# Mutations at the interface of a nanobody and a bacterial NIPSNAP protein

The starting design was a nanobody (VHH) of 123 residues, modelled against a bacterial NIPSNAP domain-containing protein. Nothing was tested at the bench: all structures and all effects on binding were computed.

Target sequence: MPIQMRIYTINRGALDDFAKEWKKTIKPLREKLGFTIPAAWTLPSTNQFVWLIQYDGPKSWEDLDRAYFSHPDRLAMSPNPARHIARMEEYFMDPVT

Starting nanobody: EVQLVESGGRLVRTGGSLRLSCAASGFTFSKYLMGWFRQAPGKEREVVAAILPGDDETTHASFVKGRFTISRDNAKNTVYLQMNSLKPEDTAVYYCAAEGYNEDKGGYYLEYWGQGTQVTVSS

In silico complex, binder last:
């Protein structure tokens, strides 16, 4: 099953705040929906946040990701941690075996 | 151009009922999440209810506990909030919001908001 790497470029001065809010809100909700989150990192030199996300269940990735964005707990995030994100890149990755 | 116009807010007594309407234009109404939010003075804006695209699955905040019902009429491009058993704590400006995709942040966000309609519940 594929692992997706997500790379956020964070607004200047907000990296630590984003990491705290991500851990408190985004991570638990993604896990509740059935995602696995193997790891996450801050990259202070470039002001970026990088994390890995995986899903092994029967639903499509698109459907489950859509369900995250429309989830009532996500809609209730106030303030929304995503306000700190300037840009996102994502890559599906195959393991080296 | 996406536009959302709320209506129906007024003064009502505790225990009363009220229906809010949100007329939407400028997009394919049935394909987007729509929601009702509220903001009381000195408080943060909070979600009240949302209705999902496609199968019209709904969600409601726990504080409404069956008192409010979101619905939509795709033929009229209108979303509704039926509010029953109103309490003074429900006093707020109520906003209609619609989802859009944000390519920069990678995801679905409530990009479109109406101007709001005031609901006041007297003791």
């Amino acid at each position: 099953m594929p692992i997706q790497m997500r790379i956020y470029t964070i607004n200047r001065g907000a990296l630590d705040d984003f990491a705290k809010e991500w851990k408190k809100t985004i991570k638990p909700l993604r896990e509740k929906l059935g995602f696995t989150i193997p790891a996450a990192w801050t990259l202070p030199s470039t002001n970026q946040f990088v994390w890995l996300i995986q899903y092994d269940g029967p639903k499509s990735w698109e459907d489950l990701d859509r369900a995250y964005f429309s989830h009532p707990d996500r809609l209730a995030m106030s303030p929304n941690p995503a306000r700190h994100i300037a840009r996102m890149e994502e890559y599906f990755m195959d393991p080296v075996t | 151009e996406v536009q959302l116009v709320e209506s129906g807010g007024r003064l009502v007594r505790t225990g009363g009922s009220l229906r809010l309407s949100c007329a939407a234009s400028g997009f394919t109404f049935s394909k987007y999440l729509m929601g009702w939010f509220r903001q009381a003075p000195g408080k943060e804006r909070e979600v009240v209810a949302a209705i999902l695209p496609g199968d019209d699955e709904t969600t409601h905040a726990s504080f409404v506990k069956g008192r409010f019902t979101i619905s939509r009429d795709n033929a009229k491009n209108t979303v509704y909030l039926q509010m029953n058993s109103l309490k003074p704590e429900d006093t707020a400006v109520y906003y209609c919001a619609a989802e859009g995709y944000n390519e920069d942040k990678g995801g679905y966000y409530l990009e479109y908001w109406g101007q709001g309609t005031q609901v006041t519940v007297s003791s």

Residues were numbered sequentially along each chain, without an antibody numbering scheme. The nanobody lay against a largely helical surface. Its Leu33 (CDR1) and Leu52 (CDR2) rested on target Ser70, and its Thr59 (CDR2) on target Pro72. From the framework, Val47 covered target Leu75 and Ala76, and Glu44 hydrogen-bonded to target Ser78. CDR3 supplied a salt bridge to target Arg66, aromatic packing around target Phe69 and a backbone hydrogen bond to target Met88, which lies in a strand.

Each candidate was built from and compared with the best design so far, termed the reference. All mutations were in the nanobody.

## Gly106Ile

Gly106, in CDR3, only grazed target Phe69 and Met88. With isoleucine in its place, the complex was predicted to form less readily. The candidate could not be placed reliably on the target, perhaps because a branched side chain crowded or stiffened the loop.

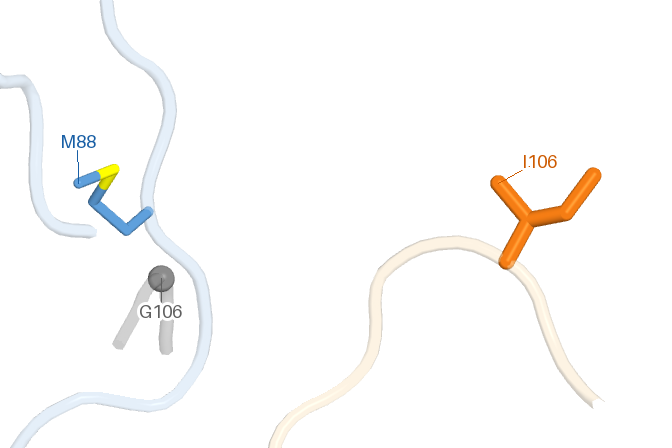
Gly106Ile near target Met88, overlaid on the reference pose, with the old side chain in gray, the new one in orange and target residues in blue. Only one of the repeated predictions is pictured each time, with dashes for its possible hydrogen bonds; the description keeps to bonds found in a majority of the models.

## Thr59Met, Asp104Tyr and Lys105Val

Thr59 lay against target Pro72. In CDR3, Asp104 made the backbone bond with target Met88, while Lys105 bonded to the backbone of target Ala82 and leaned on target Ile85. Relative to the reference, predicted affinity was greatly lowered. No dependable pose emerged. Valine cannot donate a side-chain hydrogen bond as lysine can, but any of the mutations could have been responsible.

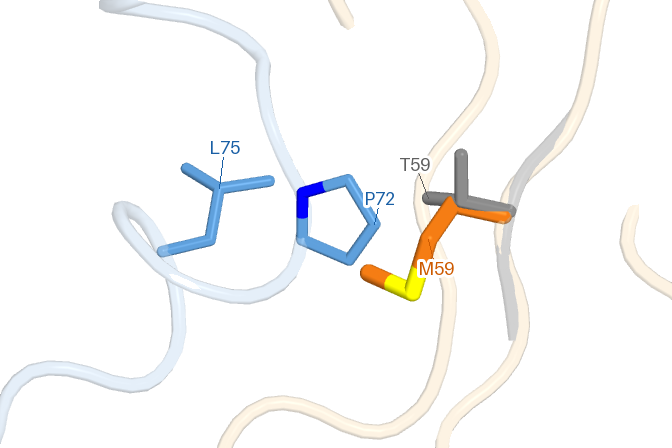
Thr59Met near target Pro72 and Leu75, overlaid on the reference pose.

## Gly106Tyr

When tyrosine replaced the glycine that skimmed target Phe69 and Met88, predicted binding went down. The binding mode was uncertain. As with isoleucine, the loop may have needed the small size or backbone freedom of glycine.

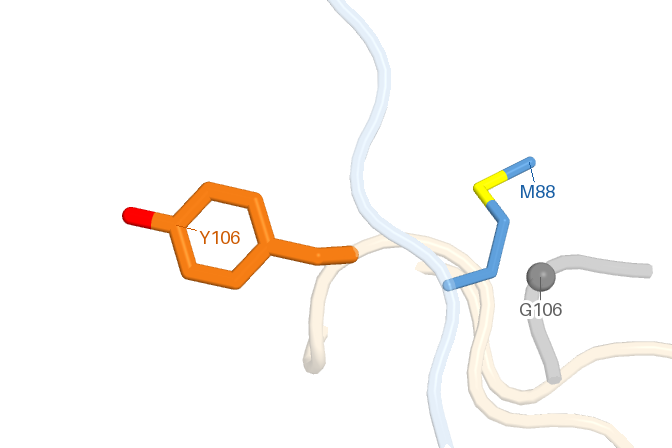
Gly106Tyr near target Met88, overlaid on the reference pose.

## Leu52Tyr, Thr59Ile and Leu110Ile

Leu52 and Thr59 contacted target Ser70 and Pro72, respectively, and Leu110 in CDR3 brushed target Leu75. Together, these mutations severely hindered modelled binding. The nanobody had no clear placement. Added bulk in CDR2 may have fitted poorly against the helical surface, although no mutation was isolated.

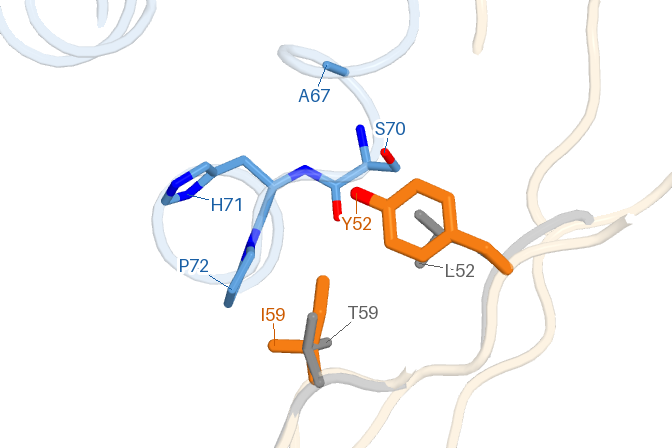
Leu52Tyr and Thr59Ile near target Ala67, Ser70, His71 and Pro72, overlaid on the reference pose.

## Glu103Asp, Lys105Tyr and Tyr109Phe

Within CDR3, Glu103 had no lasting partner, Lys105 engaged target Ala82 and Ile85, and Tyr109 sat against target Phe69, Arg74 and Ala82. The computed verdict on affinity was a steep fall. No reliable complex was obtained. Loss of the lysine amine or the Tyr109 hydroxyl offered possible explanations that could not be separated.

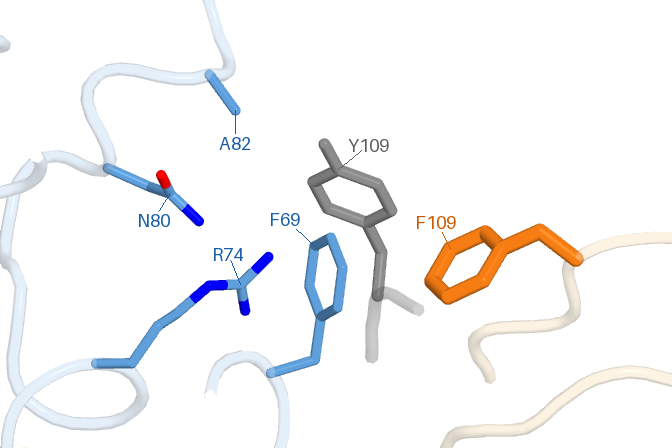
Tyr109Phe among target Phe69, Arg74, Asn80 and Ala82, overlaid on the reference pose.

## Leu33Ile, Thr59Val and Gly106Ala

Leu33 met target Ser70, Thr59 met target Pro72, and Gly106 lay at the edge of target Phe69 and Met88. Owing to these mutations, the predicted interaction was badly undermined. Although each was chemically modest, the pose became uncertain. Altered branching, a lost hydroxyl and a more restricted loop might each have contributed.

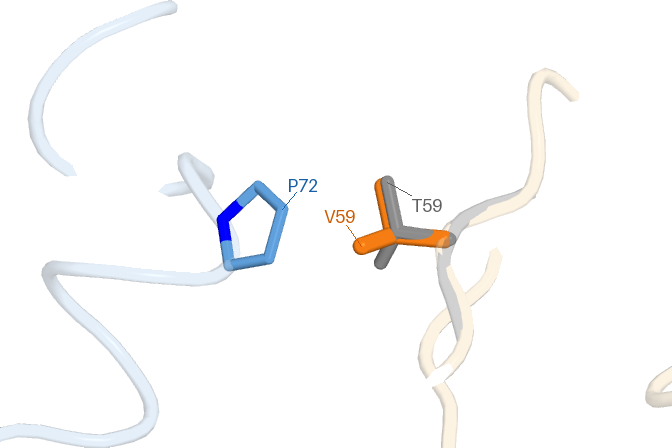
Thr59Val beside target Pro72, overlaid on the reference pose.

## Tyr109Trp

This mutation enlarged the CDR3 ring that lay against target Phe69, Arg74 and Ala82. The complex was expected to form less readily. New contacts could not be assigned with confidence; the indole may have suited this arrangement less well in shape or polarity than the phenol.

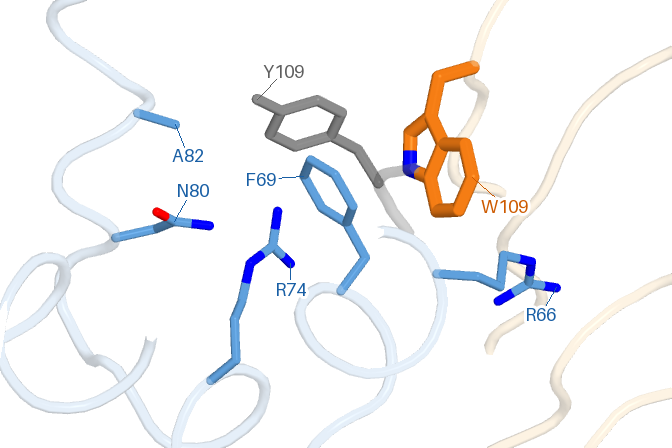
Tyr109Trp among target Arg66, Phe69, Arg74, Asn80 and Ala82, overlaid on the reference pose.

## Leu52Gly

Leu52Gly removed the CDR2 side chain resting on target Ser70. Predicted affinity was neither appreciably raised nor lowered, and the starting design remained the reference. Glycine made no persistent contact, which suggested that leucine against a small polar residue had contributed little.

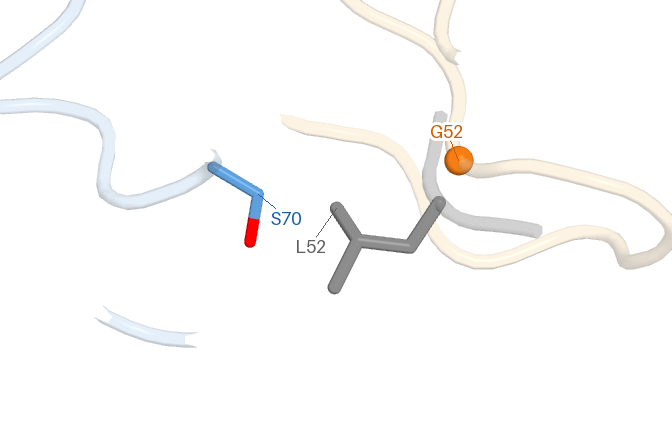
Leu52Gly beside target Ser70.

## Glu99Gln

Glu99, in CDR3, formed the salt bridge with target Arg66. When it became glutamine, similar in size but neutral, predicted binding went up, and this candidate became the reference.

Gln99 hydrogen-bonded to target Arg66 and also to the backbone of target Phe69. An amide can both donate and accept hydrogen bonds, which may have served this spot better than a charge. Elsewhere, Glu44 lost its bond to target Ser78, and both the Tyr108 backbone and Tyr109 parted from target Arg74, so those contacts appeared dispensable.

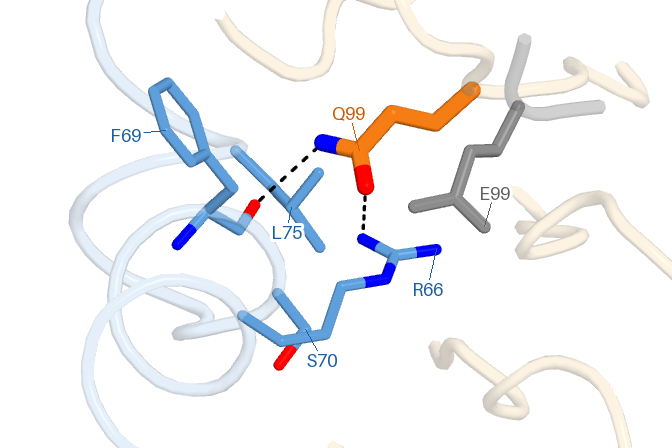
Glu99Gln with target Arg66, Phe69, Ser70 and Leu75.

## Tyr108Met

Tyr108, in CDR3, pressed against target Arg66 and Phe69. Methionine here greatly hindered predicted binding. The candidate lacked a trustworthy pose. A flexible chain was probably a poor substitute for a flat ring, which can offer a broad face to both arginine and phenylalanine.

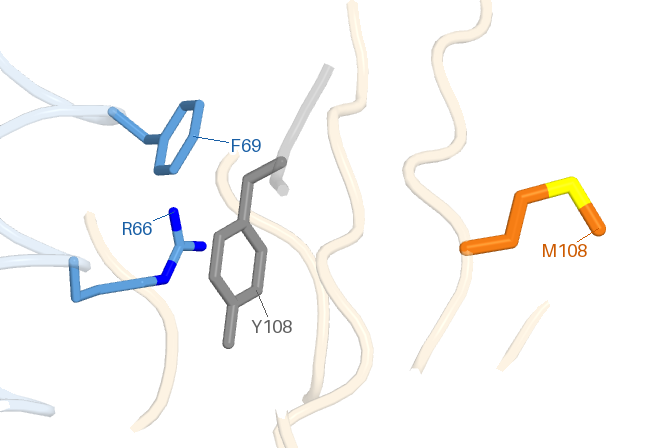
Tyr108Met near target Arg66 and Phe69, overlaid on the reference pose.

## Tyr109Phe

Tyr109 now contacted target Phe69 and Ala82, and phenylalanine removed only its hydroxyl. Computed affinity registered a large drop. No pose was well supported. The hydroxyl seemed to matter in this reference, though the contacts showed no hydrogen bond to explain why.

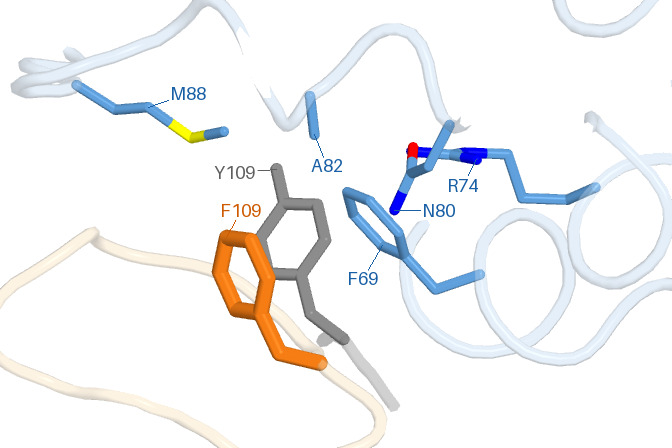
Tyr109Phe with target Phe69, Arg74, Asn80, Ala82 and Met88.

## Pro53Leu, Gly106Arg and Leu110Trp

Pro53, in CDR2, lightly touched target Arg66, as Gly106 did target Phe69 and Met88, while Leu110 now rested on target Leu75. These mutations severely undermined the modelled interaction. The placement was unresolved. All three enlarged a residue, so crowding was plausible, and the result agreed with the other Gly106 replacements without singling out that position.

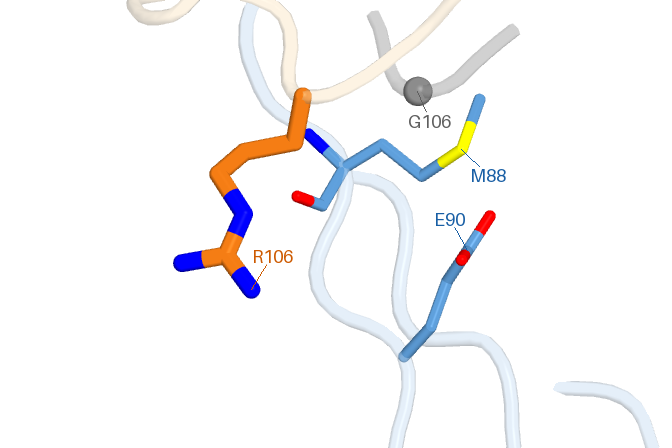
Gly106Arg near target Met88 and Glu90.

## Tyr101Trp with Gln99

Tyr101, in CDR3, had no stable contact with the target. With tryptophan there, the complex was predicted to form far less readily. No convincing pose resulted, and the contacts did not explain the loss. An indirect effect on loop shape was one possibility.

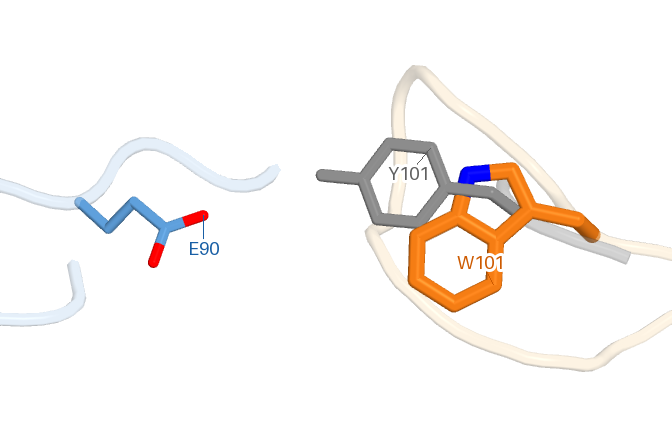
Tyr101Trp near target Glu90.

## Glu103Pro

Glu103, further along CDR3, likewise lacked a regular partner on the target. Relative to the reference, proline lowered the predicted affinity. Pro103 made only glancing contact with target Met88. Its ring restricts the backbone and may have strained the loop beside Asp104, the residue that paired with that methionine.

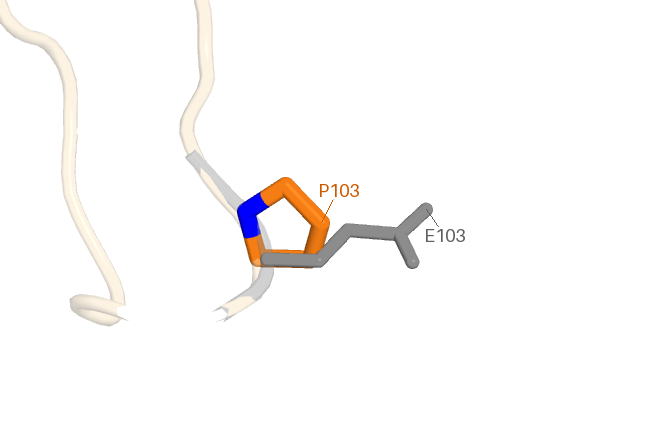
Glu103Pro, with no target residue close enough to be drawn.

## Glu57Thr, Gln99Trp and Tyr109Phe

Glu57, in CDR2, made no consistent contact. Gln99 bonded to target Arg66 and the backbone of target Phe69, and Tyr109 lay on target Phe69 and Ala82. When all three were mutated, predicted binding went up sharply, and the candidate became the reference.

Thr57 hydrogen-bonded to target Arg66. Trp99 lay against target Leu75 and bonded to its backbone, while Phe109 settled against target Asn80, Ala82 and Arg83. Among unchanged nanobody residues, Asp55 gained a salt bridge with target Arg66, and Thr59 came to rest on target Ser70 and bond to its backbone. Lys105 lost its bond to target Ala82, and Leu110 its packing against target Leu75.

The interface thus appeared to have rearranged, with CDR2 taking over the polar contacts to the arginine and the large indole covering a hydrophobic leucine. No single mutation could be credited. Tyr109Phe had been strongly unfavorable alone, and its new surroundings may have made the hydroxyl unnecessary.

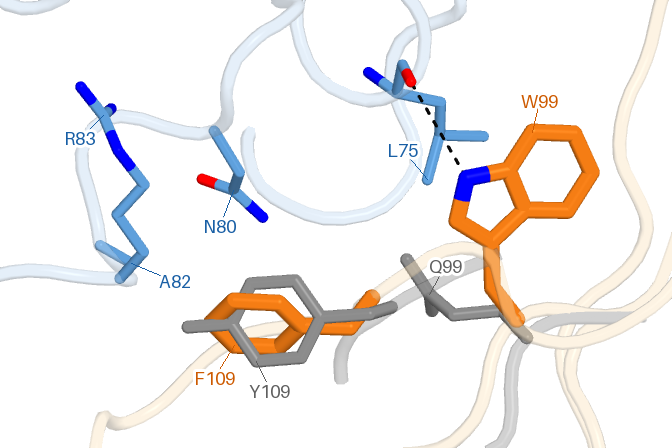
Tyr109Phe and Gln99Trp with target Leu75, Asn80, Ala82 and Arg83, the previous nanobody overlaid on the new pose.

## Tyr101Trp with Thr57, Trp99 and Phe109

In the new reference, Tyr101 still had no lasting contact with the target. For this nanobody, Tyr101Trp helped predicted binding and was retained. Trp101 packed against target Phe69, and Tyr108 gained contact with target Leu75. Since the same mutation had been very damaging earlier, the rearranged interface had probably given the larger ring room to reach the phenylalanine.

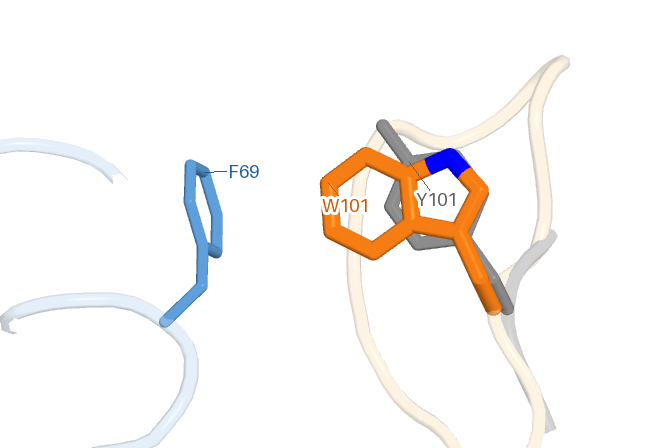
Tyr101Trp beside target Phe69.

## The resulting design and the preferences of the target

The best design overall carried Glu57Thr, Glu99Trp (by way of glutamine), Tyr101Trp and Tyr109Phe. It was predicted to bind far better than the starting design, and its interface was modelled with confidence.

Final nanobody: EVQLVESGGRLVRTGGSLRLSCAASGFTFSKYLMGWFRQAPGKEREVVAAILPGDDTTTHASFVKGRFTISRDNAKNTVYLQMNSLKPEDTAVYYCAAWGWNEDKGGYFLEYWGQGTQVTVSS

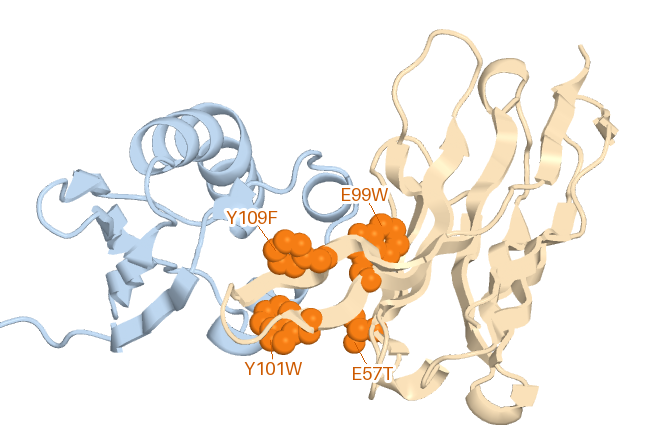
The whole final complex, with the target in pale blue, the nanobody in pale orange and the side chains that differ from the start as orange spheres.

The predictions favored an aromatic CDR3 over the target's hydrophobic residues. In the final complex, Trp99 covered target Leu75, although its hydrogen bond was no longer evident. Trp101 covered target Phe69, Tyr108 touched both of these target residues, and Phe109 lay against target Asn80, Ala82 and Arg83. Aliphatic packing came from nanobody Leu33, Val47 and Ala61, along the target's stretch from Ser70 to Ala76.

Around this core, the favored design had polar partners: an acid at nanobody position 55 and a hydroxyl at 57 near target Arg66, threonine at 59 for the backbone of target Ser70, and lysine at 105 for the backbone of target Arg83 and Ile85. The backbones of Asp104 and Tyr108 bonded to target Met88 and Asn80, respectively. Leu52 seemed less important, at least in the starting design.

The predictions argued against replacing Gly106, exchanging the Tyr108 ring for methionine, or introducing proline at 103 or tryptophan at 109. Mutations of Thr59 and Lys105 also fared poorly, though only combinations were examined. Trp101 and Phe109 were favored only in designs that also carried Thr57 and Trp99, and were disfavored as isolated mutations before that rearrangement.